# Substitutions in a minibinder against bacteriohemerythrin

The target is bacteriohemerythrin from Fundidesulfovibrio.

Target sequence: MPVIQWEERMSVGVYLIDEQHRELVGLINAIDHAVDRGAGRDEVSRYIRRFYDYTTTHFKTEESLMDHATYPEYFTQVREHLDCSLKALEFHRRFVEESDFDLKAFLDYIVAWFINHTVGIDQTLADHLLKRGLQDRMR

Starting minibinder: LEELFDRYRRYLRRFNEIHPGLRRAEAADASGDDSPAGPEAREIARRYSYDDLDKEKKDLREIEPIILRRLDQ

All structures and binding changes here come from a prediction model, and none is measured.

## Leu12 to Phe and Leu53 to Lys

The first candidate changes binder Leu12 to Phe and Leu53 to Lys, and the predicted outcome is a large loss of binding. In the starting design, Leu12 on helix 1 rests against target Leu82, Asp83 and Leu86, while Leu53 on helix 3 meets target Phe75. The variant cannot be placed reliably on the target. A bulky ring may crowd the first site, or a charge may suit the second poorly. The starting sequence remains the working design.

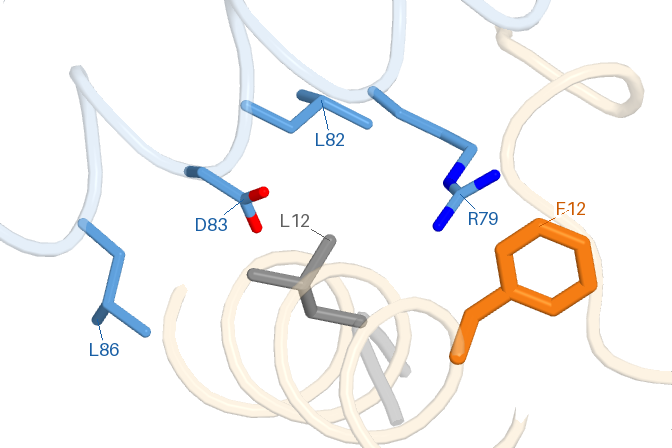
Leu12 to Phe, overlaid on the earlier pose, with the old side chain gray, the new one orange and target Arg79, Leu82, Asp83 and Leu86 blue. These views use one predicted model apiece and draw its polar contacts as dashes; the text follows the consensus of the predictions, so the two can differ.

## Glu64 to Gln and Leu71 to Ile

Next come Glu64 to Gln and Leu71 to Ile, both on helix 3, and the result is predicted to bind more tightly than the working design. Glu64 hydrogen bonds to target Tyr52, whereas Gln64 lies against target Leu89. Ile71 keeps the leucine's contacts with target His92 and Arg93 and adds Leu89 and Val96. Binder Tyr8 also gains a hydrogen bond to the backbone of target Leu82, while binder Arg61 loses one to target Ser85.

A neutral amide and a differently branched side chain plausibly fit this greasy patch better, though their contributions cannot be separated. Both substitutions are carried forward.

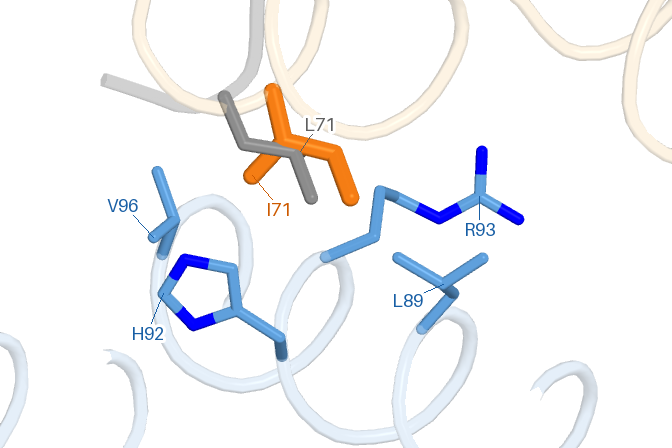
Leu71 to Ile beside target Leu89, His92, Arg93 and Val96.

## Phe15 to Asn and Tyr50 to Ser

With Phe15 to Asn and Tyr50 to Ser in place, modelled binding falls sharply. Phe15 spans target Phe75, Val78, Arg79 and Leu82, but Asn15 only grazes Phe75 and Arg79. Ser50 still touches target Phe75, as the tyrosine does. The binder shifts, and its Leu60 leaves target Leu82. A small polar residue probably cannot cover the hydrophobic surface under Phe15. The pair is dropped.

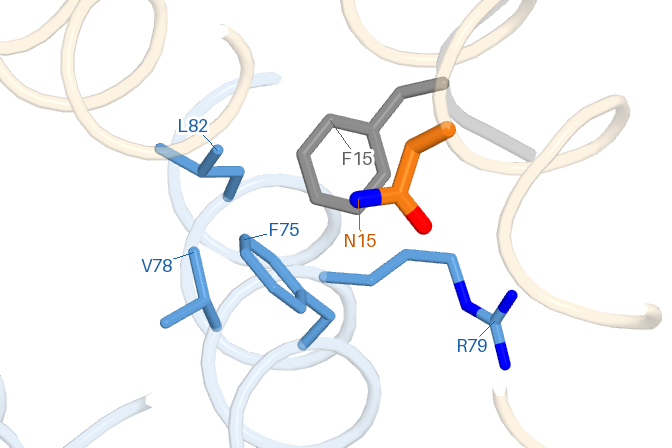
Phe15 to Asn with target Phe75, Val78, Arg79 and Leu82.

## Leu1 to Ala and Leu53 to Pro

Comparing Leu1 to Ala plus Leu53 to Pro with the working design gives a strongly negative prediction for binding. The terminal Leu1 normally leans on target Arg93 and Leu53 on target Phe75, but this candidate has no dependable bound arrangement. Proline lacks a backbone NH and could disturb helix 3, although the trimmed terminus may contribute too. Neither is kept.

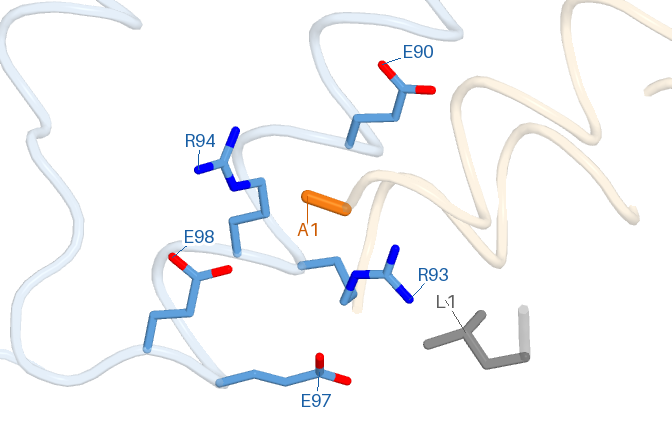
Leu1 to Ala, overlaid on the earlier pose, near target Glu90, Arg93, Arg94, Glu97 and Glu98.

## Phe15 to Trp and Leu53 to Tyr

If Phe15 goes to Trp and Leu53 to Tyr, affinity is expected to drop steeply. Trp15 holds on to target Phe75 and Arg79 but misses Val78 and Leu82, and Tyr53 hardly reaches the target Phe75 that leucine contacts. Both side chains are larger yet engage less of the target, which suggests that shape matters more than bulk here. The working design stands.

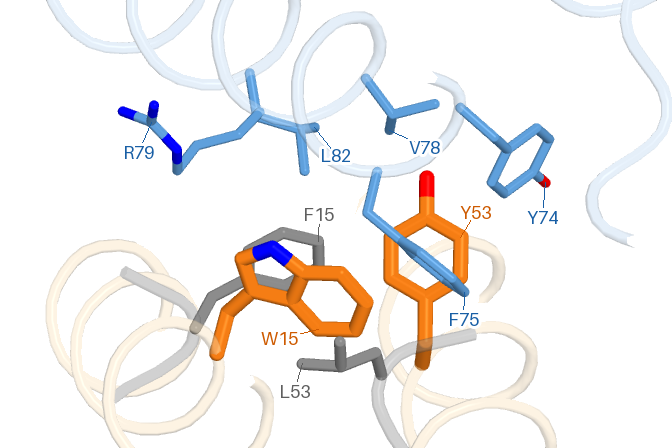
Phe15 to Trp and Leu53 to Tyr around target Tyr74, Phe75, Val78, Arg79 and Leu82.

## Tyr8 to Asn and Arg23 to Lys

The computed effect of Tyr8 to Asn with Arg23 to Lys is a major loss of binding. Asn8 still touches target Leu86 but lacks the tyrosine's hydrogen bond to the backbone of target Leu82, presumably because it is too short. Lys23 keeps arginine's charge, yet the salt bridge to target Glu73 fades to a glancing contact. Either could matter, and both are discarded.

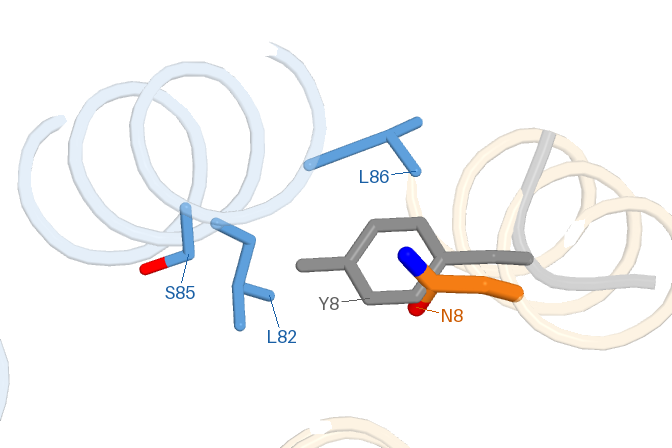
Tyr8 to Asn next to target Leu82, Ser85 and Leu86.

## Leu60 to Met and Ile67 to Pro

This candidate takes Leu60 to Met and Ile67 to Pro, and is modelled as a much looser binder. Met60 preserves the contact with target Leu82, but Pro67 gives up the isoleucine's hold on target Leu89. The binder moves, breaking both the Tyr8 bond to the target backbone and the salt bridge from binder Arg9 to target Glu90. A proline distorting helix 3 is the likelier cause. The working design is unchanged.

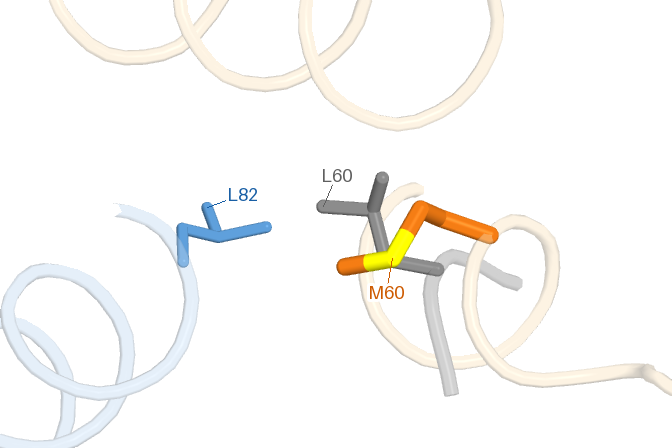
Leu60 to Met at target Leu82, with the old binder overlaid on the new pose.

## Tyr8 to Ile and Asp72 to Trp

With Tyr8 to Ile and Asp72 to Trp, predicted binding falls a long way. Ile8 touches target Leu86 but has no hydroxyl to offer the backbone of target Leu82. Asp72 forms a salt bridge with target Arg49 and a hydrogen bond with target His92, while Trp72 simply lies across those two and target Tyr52 and Asp53. The broader contact apparently does not repay the lost polar interactions, and the candidate is set aside.

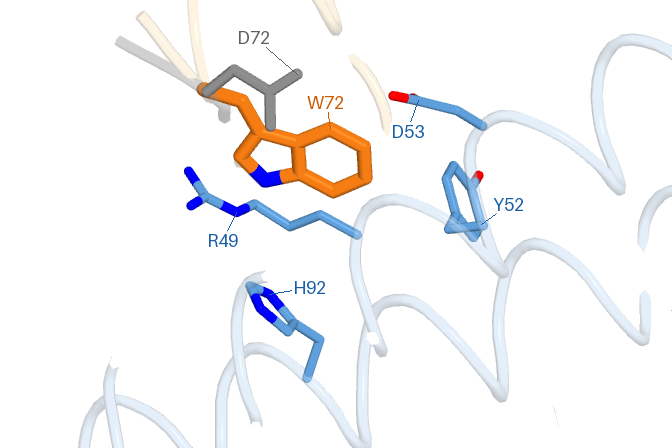
Asp72 to Trp among target Arg49, Tyr52, Asp53 and His92, with the old binder overlaid on the new pose.

## Arg23 to Tyr and Leu68 to Gln

Set against the working design, Arg23 to Tyr with Leu68 to Gln computes as roughly flat for binding. Tyr23 replaces the salt bridge to target Glu73 with a hydrogen bond and side-chain packing. Gln68 meets the same target residues as leucine: Arg49, Tyr52 and Leu89. Both positions seem to have some latitude, which points toward Tyr8 as the costlier change in the earlier Asn8 and Lys23 pair. Neither substitution is adopted.

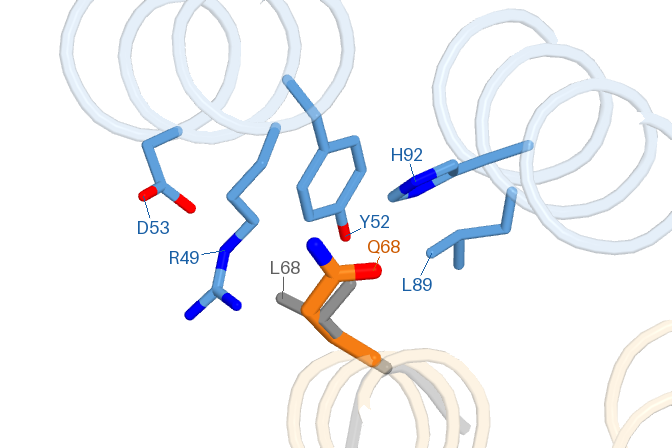
Leu68 to Gln with target Arg49, Tyr52, Asp53, Leu89 and His92.

## Asp54 to Asn and Arg61 to Asn

When Asp54 and Arg61 both go to Asn, affinity is expected to stay about where it is. Asn54 sits against target Phe75 just as the aspartate does. Asn61 loses the salt bridge to target Glu63 and merely brushes target Leu82. That bridge may be dispensable, perhaps because binder Lys57 also pairs with target Glu63. The working design is retained.

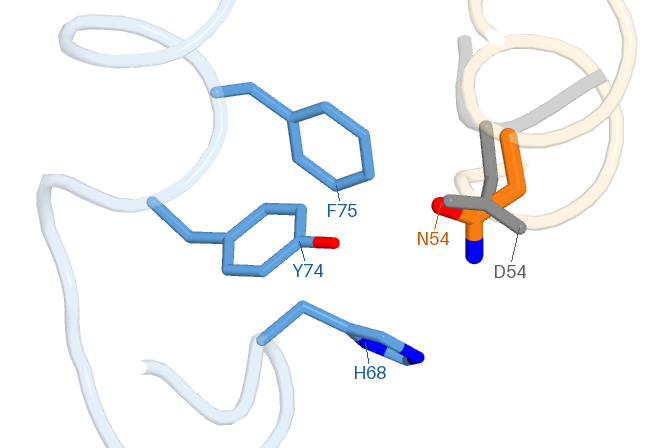
Asp54 to Asn near target His68, Tyr74 and Phe75.

## Phe5 to Pro and Arg9 to Gly

Phe5 to Pro together with Arg9 to Gly brings a heavy predicted loss of binding. Phe5 covers target Leu86, Leu89, Glu90 and Arg93, and Pro5 no longer reaches Leu86. Gly9 forfeits the salt bridge to target Glu90 and nearly all contact with Leu86. The bridge from binder Glu2 to target Arg93 also goes. Proline and glycine both tend to destabilize helices, so helix 1 may suffer in shape as well as contacts. The pair is rejected.

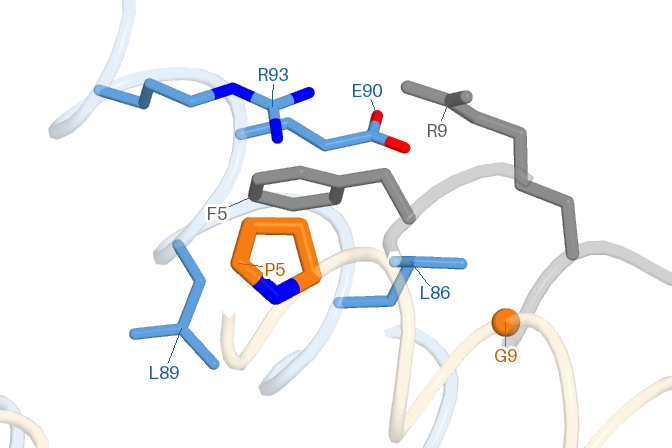
Phe5 to Pro and Arg9 to Gly facing target Leu86, Leu89, Glu90 and Arg93.

## Leu53 to Phe and Leu68 to Phe

Here Leu53 and Leu68 both change to Phe, giving a binder predicted to be far weaker. Phe53 still meets target Phe75, and Phe68 adds target Ile48 and His92 to the leucine's partners, while binder His19 and Asp54 lose touch with target Thr76 and Phe75, respectively. These contacts do not explain so large a drop. Every candidate so far that replaces Leu53 fares badly, though always with a second substitution present. Both leucines stay.

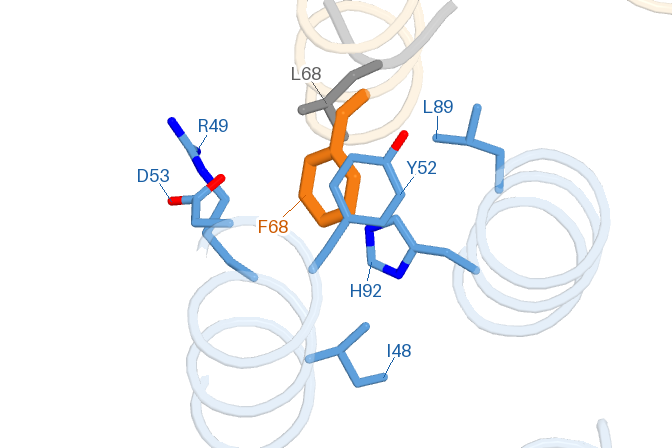
Leu68 to Phe amid target Ile48, Arg49, Tyr52, Asp53, Leu89 and His92.

## Asp54 to Pro and Asp72 to Glu

With Asp54 to Pro and Asp72 to Glu in place, modelled binding rises. Position 54 trades target Phe75 for His68, in a target loop. Glu72 loses the hydrogen bond to target His92 but keeps the salt bridge to target Arg49 and now packs against it too. Binder Asp51 gains a hydrogen bond to target His68 and binder Pro20 meets target Phe75, while binder Arg23 and Tyr50 let go of target Glu73 and Phe75, respectively.

The longer acid may fit the arginine better, and proline may be tolerable toward the start of helix 3, but neither is tested alone. This becomes the working design.

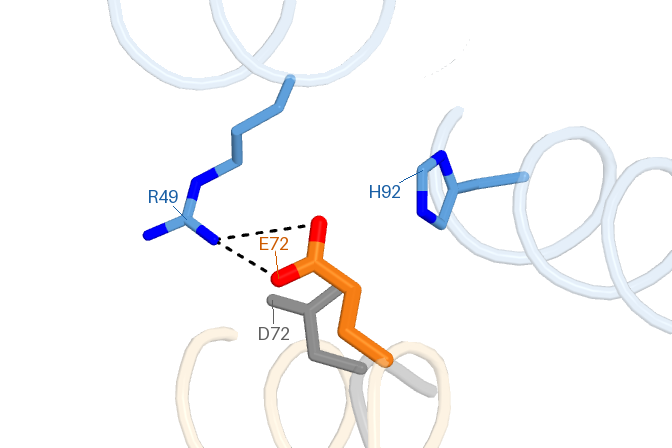
Asp72 to Glu with target Arg49 and His92.

## Asn16 to Ser and His19 to Asn

The computed verdict on Asn16 to Ser plus His19 to Asn is strongly negative for binding. Ser16 keeps the contact with target Arg79, but where His19 rests on target Phe75, Asn19 only skims it and target Thr76. The recently gained contacts of binder Pro20, Asp51 and Pro54 disappear as well. The histidine ring may help seat this end of the binder. Neither substitution is taken up.

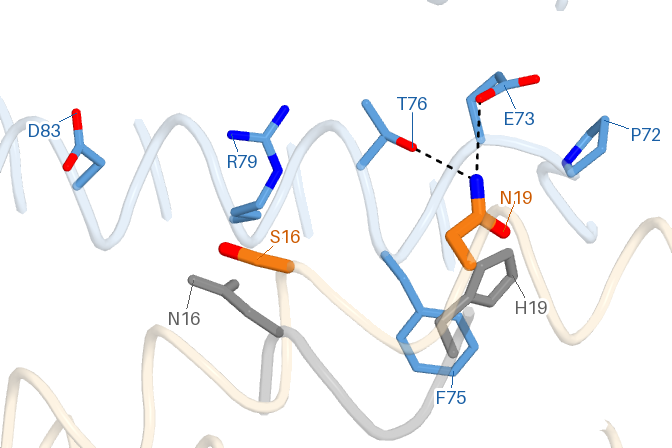
Asn16 to Ser and His19 to Asn near target Pro72, Glu73, Phe75, Thr76, Arg79 and Asp83.

## Glu43 to Ala and Lys57 to Met

If Glu43 goes to Ala and Lys57 to Met, predicted affinity decreases. Position 43, on helix 2, makes no stable contact with the target either way. Lys57 lies along target Glu63 and Val78 and forms a salt bridge with Glu63, whereas neutral Met57 settles among target Tyr74, Phe75 and Val78. Binder Phe15 also loses target Val78 and Leu82. Position 57 is the more likely source of the loss, and the pair is left out.

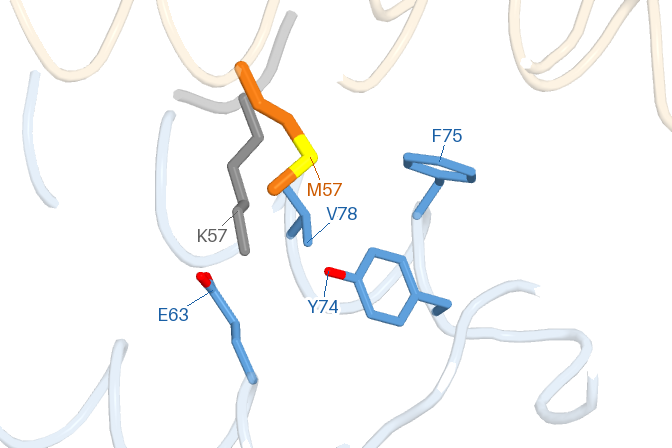
Lys57 to Met with target Glu63, Tyr74, Phe75 and Val78.

## Leu1 to Gly and Leu12 to Ala

For Leu1 to Gly with Leu12 to Ala, the forecast is a severe loss of binding. Leu1 contacts target Arg93 and Leu12 contacts target Leu82 and Asp83, and without them no trustworthy complex emerges. Since the Phe12 candidate also does badly, this site may need a leucine-sized side chain, although both results involve a second substitution. The working design carries on.

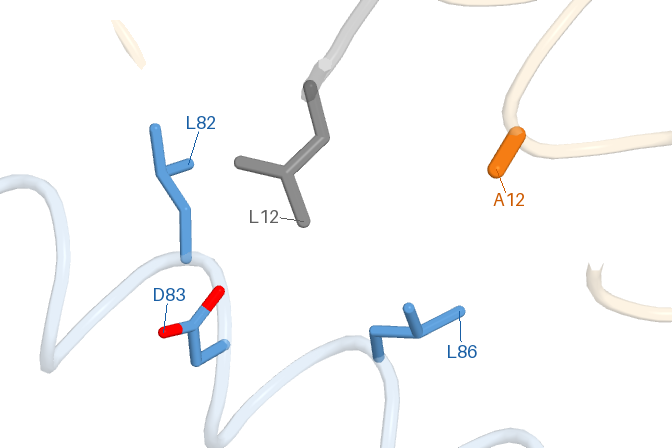
Leu12 to Ala, overlaid on the earlier pose, by target Leu82, Asp83 and Leu86.

## Tyr8 to Leu and Glu72 to Met

Tyr8 to Leu combined with Glu72 to Met yields a much poorer predicted binder, whose position on the target is uncertain. Leucine cannot make the tyrosine's hydrogen bond to the backbone of target Leu82, and methionine cannot form a salt bridge with target Arg49. As with Ile8 and Trp72, hydrophobic side chains seem to be poor stand-ins for these polar anchors. Neither is kept.

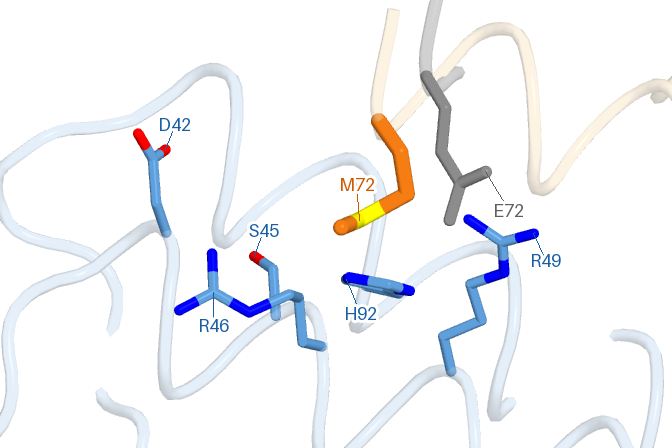
Glu72 to Met near target Asp42, Ser45, Arg46, Arg49 and His92.

## The resulting design

The best design carries Asp54 to Pro, Glu64 to Gln, Leu71 to Ile and Asp72 to Glu. It is predicted to bind far better than the start, with a confidently modelled interface in which Gln64 both packs against target Leu89 and hydrogen bonds to target Tyr52.

Final sequence: LEELFDRYRRYLRRFNEIHPGLRRAEAADASGDDSPAGPEAREIARRYSYDDLPKEKKDLREIQPIILRRIEQ

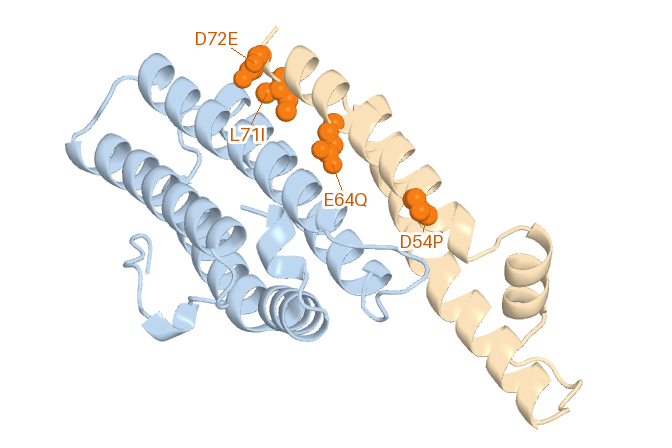
The final complex, with the target pale blue, the binder pale orange and the side chains that differ from the start as orange spheres.

## What this target wants from a binder

The predictions favor well-fitted hydrophobic side chains along target Phe75, Val78, Leu82, Leu86, Leu89 and Val96. On the binder, that means Phe at 5 and 15, Leu at 12 and 60, and Ile at 67 and 71. His19 near target Phe75 and Leu at 1 and 53 also look worth keeping.

Around that surface, they favor binder Tyr8 bonding to the backbone of target Leu82, an acid at 72 for target Arg49, Lys57 for target Glu63 and Arg9 for target Glu90. Gln64 and Pro54 each belong to an improved pair, while binder positions 23 and 61 appear more forgiving.

The predictions disfavor resizing binder positions 12 and 15, putting larger rings at 53, swapping the polar anchors for hydrophobic residues, and placing proline at 5, 53 or 67. Every substitution is tested as part of a pair, so these preferences for individual positions remain inferences.